# Fitting an antibody to a LexA DNA-binding domain

How does a binder grip a surface where acidic and basic side chains crowd around glycine-rich loops? Each charge it covers gives up water and needs a partner, while glycine offers only backbone. That is the problem posed by our target, a bacterial LexA repressor DNA-binding domain-containing protein. Every structure and binding effect here is computed, not measured.

Target: MNLSAAQNDALKWLRERGGDGCFDNNGIVLAGGETAPIMRATWNALRDLGLIEFYNPRPDRKGRGRIRIAQSQAAGV

Starting antibody Fv: VH: EVQLVESGGGLVQPGGSLRLSCAASGFTISYGNIHWVRKAPGKGLEWVARIFISDGKTRYADSVKGRFTISADTSKNTAYLQMNSLRAEDTAVYYCSRFQWENNEQTTYWGQGTLVTVSS VL: DIQMTQSPSSLSASVGDRVTITCRASQDVDYEVAWYQEKPGKAPKLLIYSADNLKSGVPSRFSGSRSGTDFTLTISSLQPEDFATYYCQQDFDKVFTFGQGTKVEIK

Co-folded model of the target and the binder:
């Protein structure tokens, strides 16, 4: 599987910050106290590839929730 | 199998310097995070500093900013905390820690701690 | 920096008691609050991340919740192994901060 440079950068960024984050009010990923310099389309593409999961939607955040590295990527090998 | 081992603590006079090491095994720190957290006698935990190693981003608590520097040497799989201009209130056990996504949840790893005593 | 004001600083309780510990953030931190347990001579142990996500292996008697900037750790029925010091930590801002801790002691 060949990922774009932006897709590889996004995975590396999130892994470095613990592999888990949330979406802020503007739909930007926050992890480790940092906002990601990664476009939403890149996260969506990674989700469609099964490399990222969106989870734990919050009703008081209008359904915005969290983002994490998919289990197969987190396990490595 | 992930392990963090702190070293470099000891007795130092006020105004002195010390360098703490956090040696990692069971993972490569090149794309990781390292935090320093301290616990002073009779006090609670205080977050001190962190580094995101691949992009070199560092942050410090106000209590240590300008005096402490966090760094990493990826060739030695080790992070460091350089502590300058030490004060009595810096006396504490210093822990290094790391956050890692594994088994579909966030996991924290901690070292055993190293004691720094700043005393005349 | 964001302050986390934790209360109470200590409490005495008996086995079986319901224990509630609170943290108030000085500004909005979303759900980015963790709870740690510390026992003498041991490194802190993560119990809850993102305000209400219980770590695997942590007993279900532990739970976390958020109401605005107020965060709560609850132990529904205190057990002998739960006598420890508990801390909240915000990891929303670039500079993380802990609450001052709550020591839970046997009555």
């Amino acid at each position: 599987m060949n990922l774009s440079a932006a897709q590889n950068d996004a995975l590396k960024w999130l892994r470095e910050r613990g592999g888990d984050g949330c979406f802020d009010n503007n739909g930007i990923v926050l992890a480790g106290g940092e906002t990601a310099p990664i476009m939403r389309a890149t996260w969506n593409a990674l989700r469609d590839l099964g490399l990222i999961e969106f989870y734990n939607p919050r009703p008081d955040r209008k359904g915005r929730g969290r983002i994490r590295i998919a289990q197969s990527q987190a396990a490595g090998v | 199998e992930v392990q963090l081992v702190e070293s470099g603590g000891g007795l130092v006079q006020p105004g002195g310097s010390l360098r703490l090491s956090c040696a990692a095994s069971g993972f490569t720190i090149s794309y990781g995070n390292i935090h320093w957290v301290r616990k002073a006698p009779g006090k609670g935990l205080e977050w001190v500093a962190r580094i995101f190693i691949s992009d070199g981003k560092t942050r410090y608590a106000d209590s240590v900013k300008g005096r402490f520097t966090i760094s990493a040497d990826t060739s030695k799989n080790t992070a460091y905390l350089q502590m300058n201009s030490l004060r009595a209130e810096d006396t504490a056990v210093y822990y290094c820690s790391r956050f890692q996504w594994e088994n579909n949840e966030q996991t924290t790893y901690w070292g055993q701690g190293t004691l720094v005593t700043v005393s005349s | 920096d964001i302050q986390m004001t934790q209360s109470p600083s200590s409490l005495s309780a008996s086995v079986g008691d319901r224990v509630t510990i609170t943290c108030r953030a000085s500004q909005d931190v979303d759900y980015e609050v963790a709870w740690y347990q510390e026992k003498p001579g041991k490194a802190p142990k993560l119990l809850i991340y993102s305000a209400d996500n219980l770590k695997s292996g942590v007993p279900s008697r532990f739970s976390g919740s958020r109401s605005g900037t107020d965060f709560t750790l609850t132990i529904s029925s205190l057990q002998p192994e739960d006598f420890a010091t508990y801390y909240c930590q915000q990891d929303f801002d670039k500079v993380f901060t802990f609450g001052q801790g709550t020591k839970v002691e046997i009555k």

Binder residues are marked HC (heavy chain) or LC (light chain) and numbered sequentially along each chain; unmarked residues are the target's. Each design is built on the best so far, called the reference, and compared with it.

## Design 1

Problem: HC I53, in CDR-H2, hydrogen-bonds to E16 through its backbone. Should we expect HC I53T to leave binding intact, or change it?

Solution: Change it for the worse, by prediction, so isoleucine stays. The backbone bond survives and HC S54 now rests against K12, which leaves the loss unexplained.

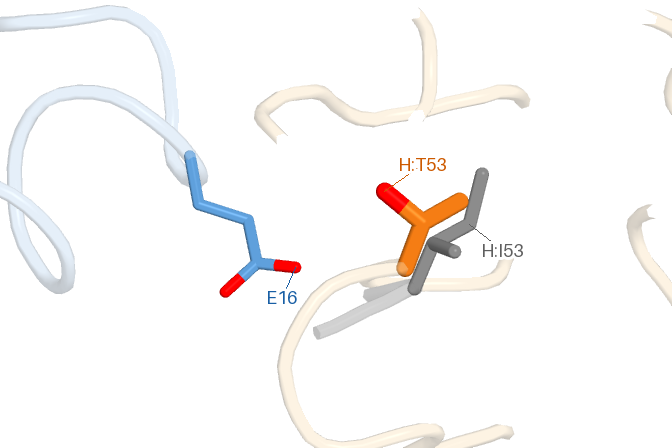
HC I53T beside E16, with the old side chain gray, the new one orange and the target blue. Throughout, dashed lines are the polar contacts of just the one model drawn; a bond that most other predictions lack is treated as absent in the text.

## Design 2

Problem: HC D55, also in CDR-H2, forms a salt bridge with R17 but lies near the acidic E16. With HC D55Q, how would the binder fare?

Solution: Likely on par with the reference, which stands. Glutamine hydrogen-bonds to R17. Removing the charge ends both an attraction and a repulsion, and these may cancel.

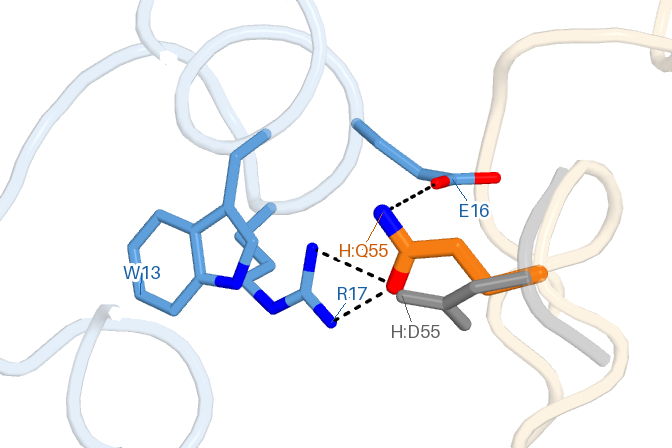
HC D55Q with W13, E16 and R17.

## Design 3

Problem: HC D55 pairs with R17, and LC F92, in CDR-L3, lies against L30. Is HC D55H with LC F92M predicted to bind more weakly or more strongly?

Solution: Far more weakly, by prediction, and both swaps are dropped. The model finds no reliable placement for this variant, so we can neither read its contacts nor blame one swap.

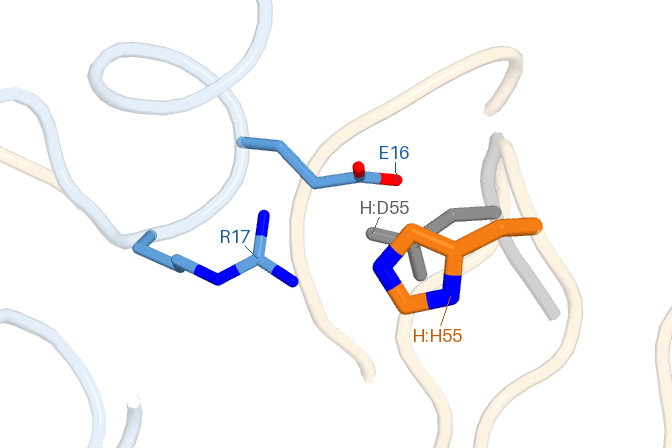
HC D55H near E16 and R17, with the variant overlaid on the earlier pose.

## Design 4

Problem: LC F92 leans on L30, while LC D93 only grazes G33. Are LC F92Y and LC D93S together tolerated without loss of predicted affinity?

Solution: Yes, and predicted affinity even improves, making this the reference. Tyrosine still covers L30, serine still grazes G33, and LC S50 loses its packing against R66. Nothing here explains the gain or singles out either swap.

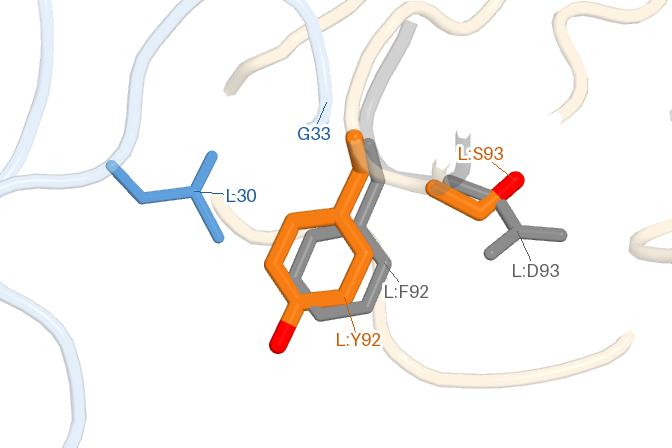
LC F92Y and LC D93S with L30 and G33.

## Design 5

Problem: HC Q106, in CDR-H3, just brushes G18 and D20. Should we expect HC Q106T to leave binding intact, or alter it?

Solution: Alter it for the worse, the model says, so glutamine remains. Threonine brushes only G18. Elsewhere, salt bridges from LC D28 to R61 and LC R66 to D60 disappear, suggesting an indirect cost.

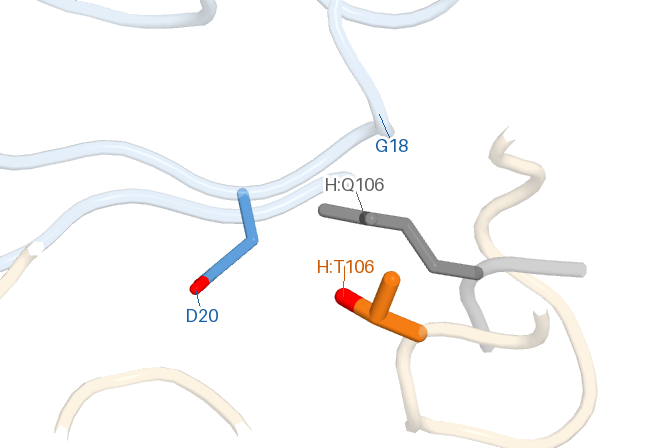
HC Q106T with G18 and D20.

## Design 6

Problem: LC D52, in CDR-L2, makes a salt bridge with R58. Were the binder to carry LC D52Y, how would it compare?

Solution: Likely level with the reference, which we keep. Tyrosine gives up the bridge and hardly reaches Y55 and N56. New contacts from HC F99 to R17 and HC N104 to S72 may compensate.

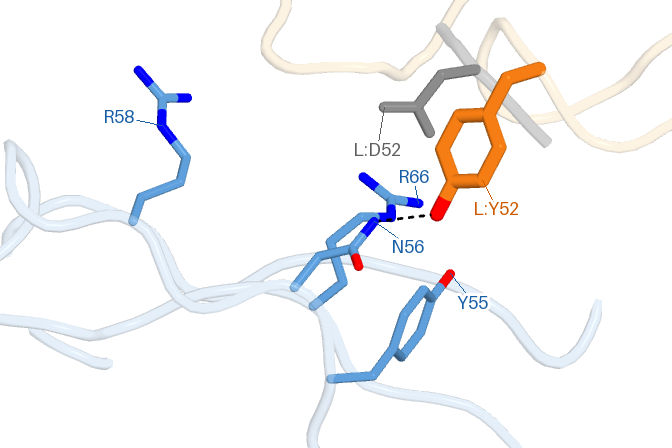
LC D52Y with Y55, N56, R58 and R66.

## Design 7

Problem: The ring of HC F52, in CDR-H2, sits against R17, G32 and E34. Would the HC F52Y variant be expected to bind more weakly or more strongly?

Solution: More strongly, the model predicts, and it becomes the reference. Tyrosine retains that packing, also meets E16 and hydrogen-bonds to the G32 backbone. HC G32 gains a backbone bond to E16, and HC R50 settles against E34. The gain may lie as much in these neighbors as in the hydroxyl.

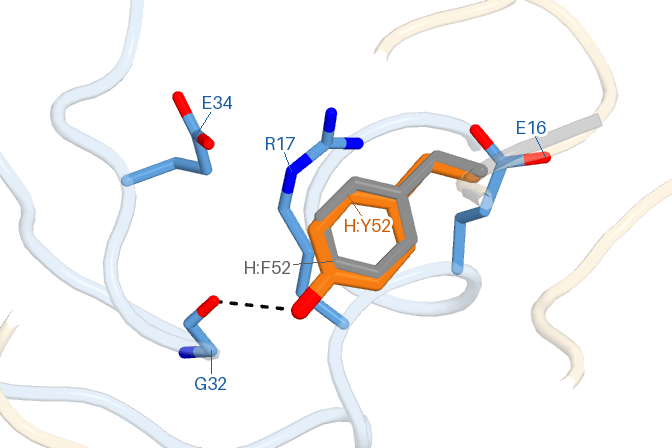
HC F52Y with E16, R17, G32 and E34.

## Design 8

Problem: HC G32, in CDR-H1, bonds to E16 through its backbone. Is HC G32F tolerated without loss of computed affinity?

Solution: No, predicted affinity falls, and glycine stays. Phenylalanine finds no lasting partner, and HC N33 and HC S54 each lose a bond to E16. The bulky ring probably disturbs the loops around that glutamate.

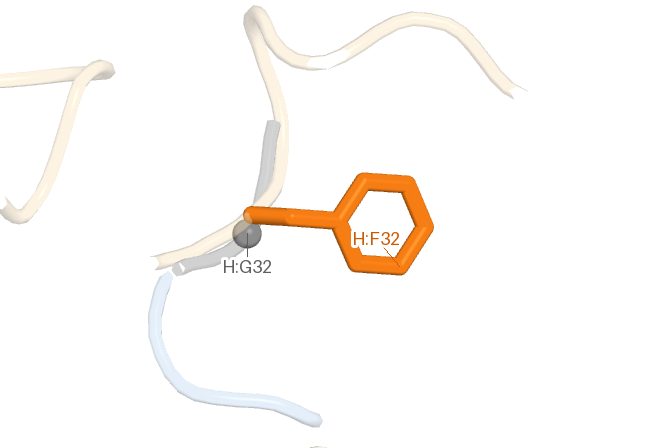
HC G32F, with the old binder overlaid on the new pose and no target residue near enough to draw.

## Design 9

Problem: HC Y52 covers E16, R17, G32 and E34 and bonds to the G32 backbone. Should we expect HC Y52N to preserve binding, or change it?

Solution: Preserve it, by prediction; the reference stands. The pose shifts, asparagine bonds to the E16 backbone, and HC N33 takes over bonding to G32. Rearranged polar contacts can apparently stand in for the ring.

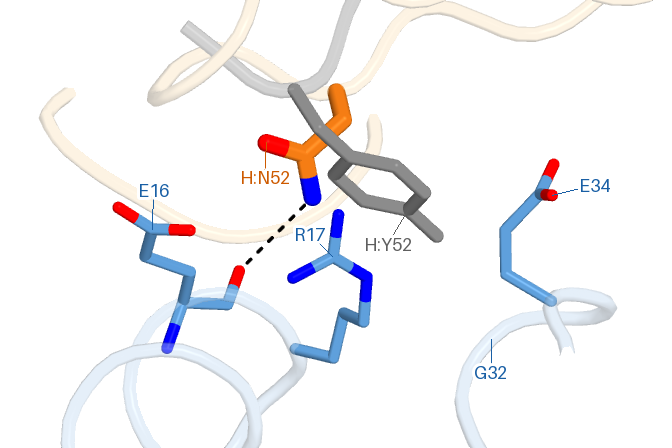
HC Y52N with E16, R17, G32 and E34.

## Design 10

Problem: In the present reference, HC Q106 hydrogen-bonds to the G18 backbone. How would a binder carrying HC Q106K fare?

Solution: Likely better, and it becomes the reference. Lysine itself holds no persistent contact. Instead, HC Q100 bonds to G18 and HC F99 packs against R17, though HC G32 and HC S54 each lose a bond to E16. As with threonine, the effect seems indirect, here perhaps through a better-seated CDR-H3.

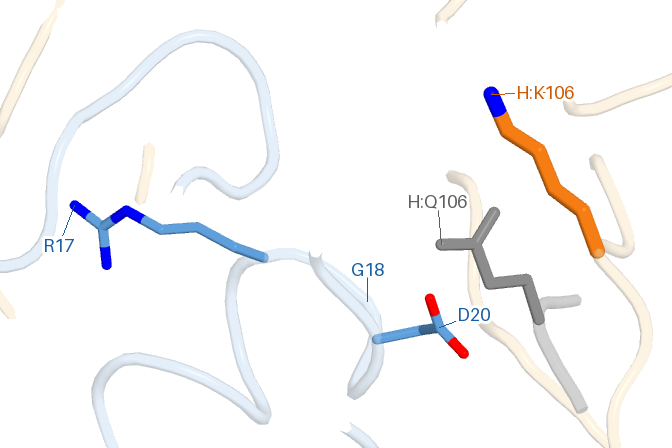
HC Q106K with R17, G18 and D20.

## Design 11

Problem: HC Y31, in CDR-H1, rests on K12, and LC D91, in CDR-L3, bonds backbone to backbone with G33. Would HC Y31D with LC D91Q weaken or strengthen predicted binding?

Solution: Probably neither, so neither swap is kept. In a shifted pose, aspartate forms a salt bridge with K12 but approaches E16, perhaps offsetting the benefit. Glutamine retains the G33 bond, which needs only backbone atoms.

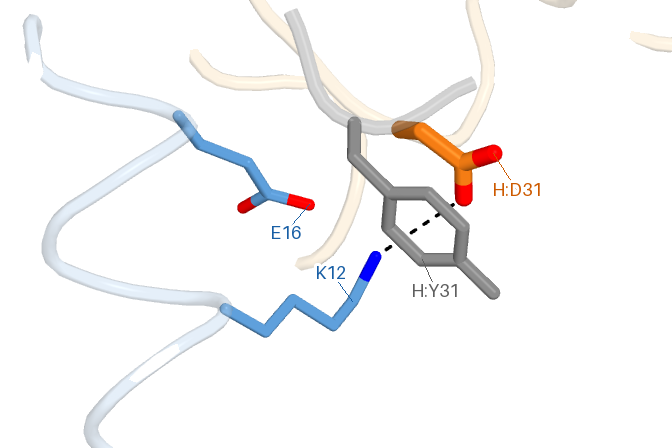
HC Y31D with K12 and E16.

## Design 12

Problem: The reference still has HC Y31 against K12. Is HC Y31D alone tolerated without loss of modelled affinity?

Solution: Yes, with predicted affinity about unchanged; tyrosine remains. This time aspartate merely skims R15 and E16, with no bridge to K12. Contact with that lysine appears to matter little.

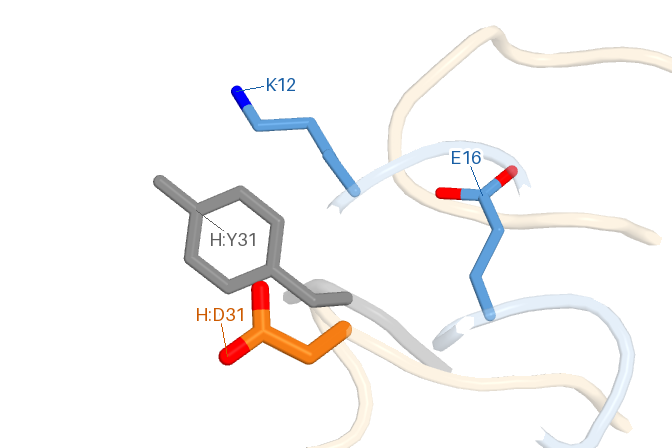
HC Y31D on its own, with K12 and E16.

## Design 13

Problem: HC Y52 still packs around R17 and bonds to the G32 backbone. Should we expect the reversal HC Y52F to leave binding intact, or change it?

Solution: Leave it intact, the model suggests, and the reference stands. The packing persists without the hydrogen bond, while LC D28 pairs with R61 and LC Y31 bonds to D60. Tyrosine's earlier advantage therefore seems to depend on context.

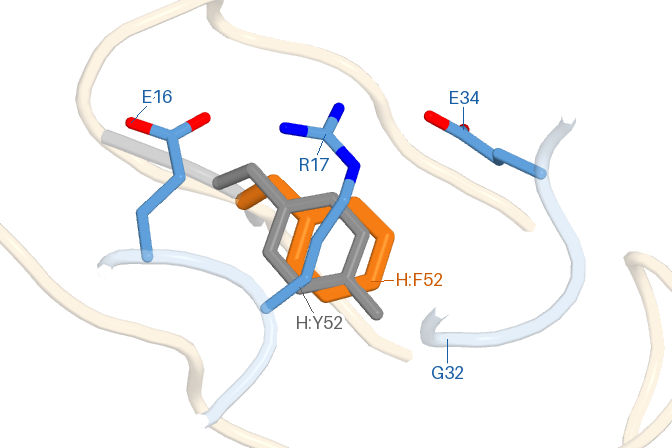
HC Y52F with E16, R17, G32 and E34.

## Design 14

Problem: LC Y31, in CDR-L1, lies along R58 and R61. Were the binder to carry LC Y31W, how would it do?

Solution: Likely about as well, so tyrosine stays. Tryptophan meets the same arginines. Aromatic faces suit their flat, charged tips, and the larger ring apparently adds little.

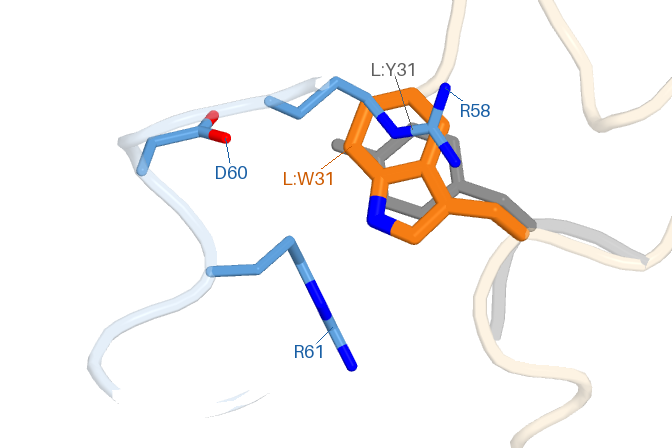
LC Y31W with R58, D60 and R61.

## Design 15

Problem: HC N104, in CDR-H3, packs against R68. Is the HC N104Y variant predicted to bind more weakly or more strongly?

Solution: Probably neither, and the reference holds. Tyrosine keeps R68, reaches Q71 and hydrogen-bonds to E53. These additions may do little more than repay the cost of displacing water.

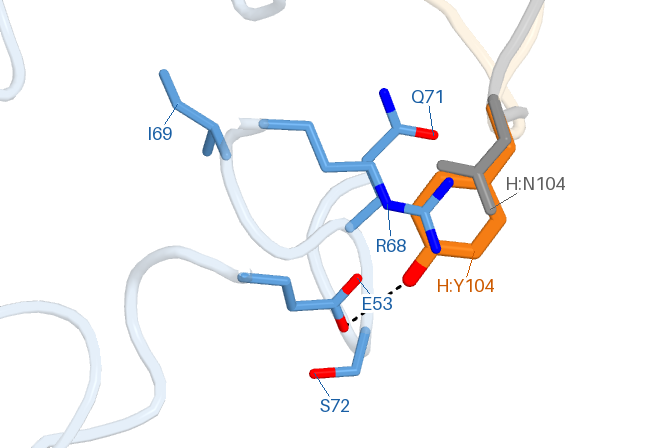
HC N104Y with E53, R68, I69, Q71 and S72.

## What this target wants

The best binder is design 10, carrying HC F52Y, HC Q106K, LC F92Y and LC D93S. It is predicted to bind far better than the start, with a confidently modelled interface.

Final sequence: VH: EVQLVESGGGLVQPGGSLRLSCAASGFTISYGNIHWVRKAPGKGLEWVARIYISDGKTRYADSVKGRFTISADTSKNTAYLQMNSLRAEDTAVYYCSRFQWENNEKTTYWGQGTLVTVSS VL: DIQMTQSPSSLSASVGDRVTITCRASQDVDYEVAWYQEKPGKAPKLLIYSADNLKSGVPSRFSGSRSGTDFTLTISSLQPEDFATYYCQQDYSKVFTFGQGTKVEIK

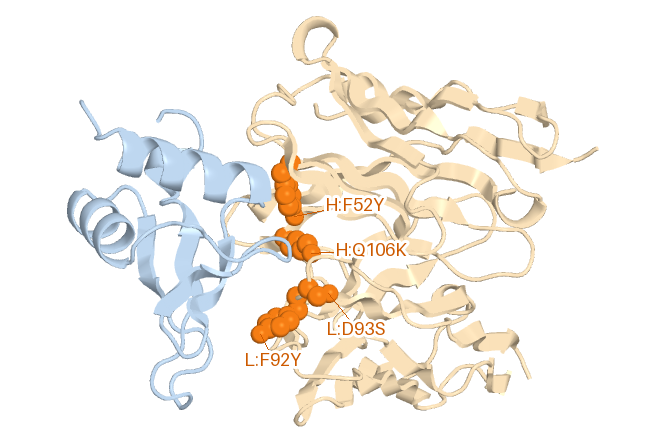
The final complex, with the target pale blue, the binder pale orange and the changed side chains as orange spheres.

The predictions favor a heavy chain that wraps E16, R17 and G18. HC N33, HC S54, HC Q100 and HC W101 supply hydrogen bonds, HC F99 packs on R17, and HC R50 answers E34 with a positive charge. Tyrosine suits HC 52, though phenylalanine and asparagine can match it. Isoleucine is preferred at HC 53, glycine at HC 32 and lysine at HC 106.

The modelled light chain meets the arginines R58, R61, R64 and R66 with the acids LC D30, LC E32 and LC D52, the last replaceable, plus an aromatic ring at LC 31. Its CDR-L3 bonds to the G33 backbone and covers L30, favoring LC Y92 together with LC S93.

The predictions argue against phenylalanine at HC 32, threonine at HC 53 or HC 106, and especially HC D55H combined with LC F92M. Among these closely spaced charges, one added salt bridge or a larger ring need not improve predicted binding.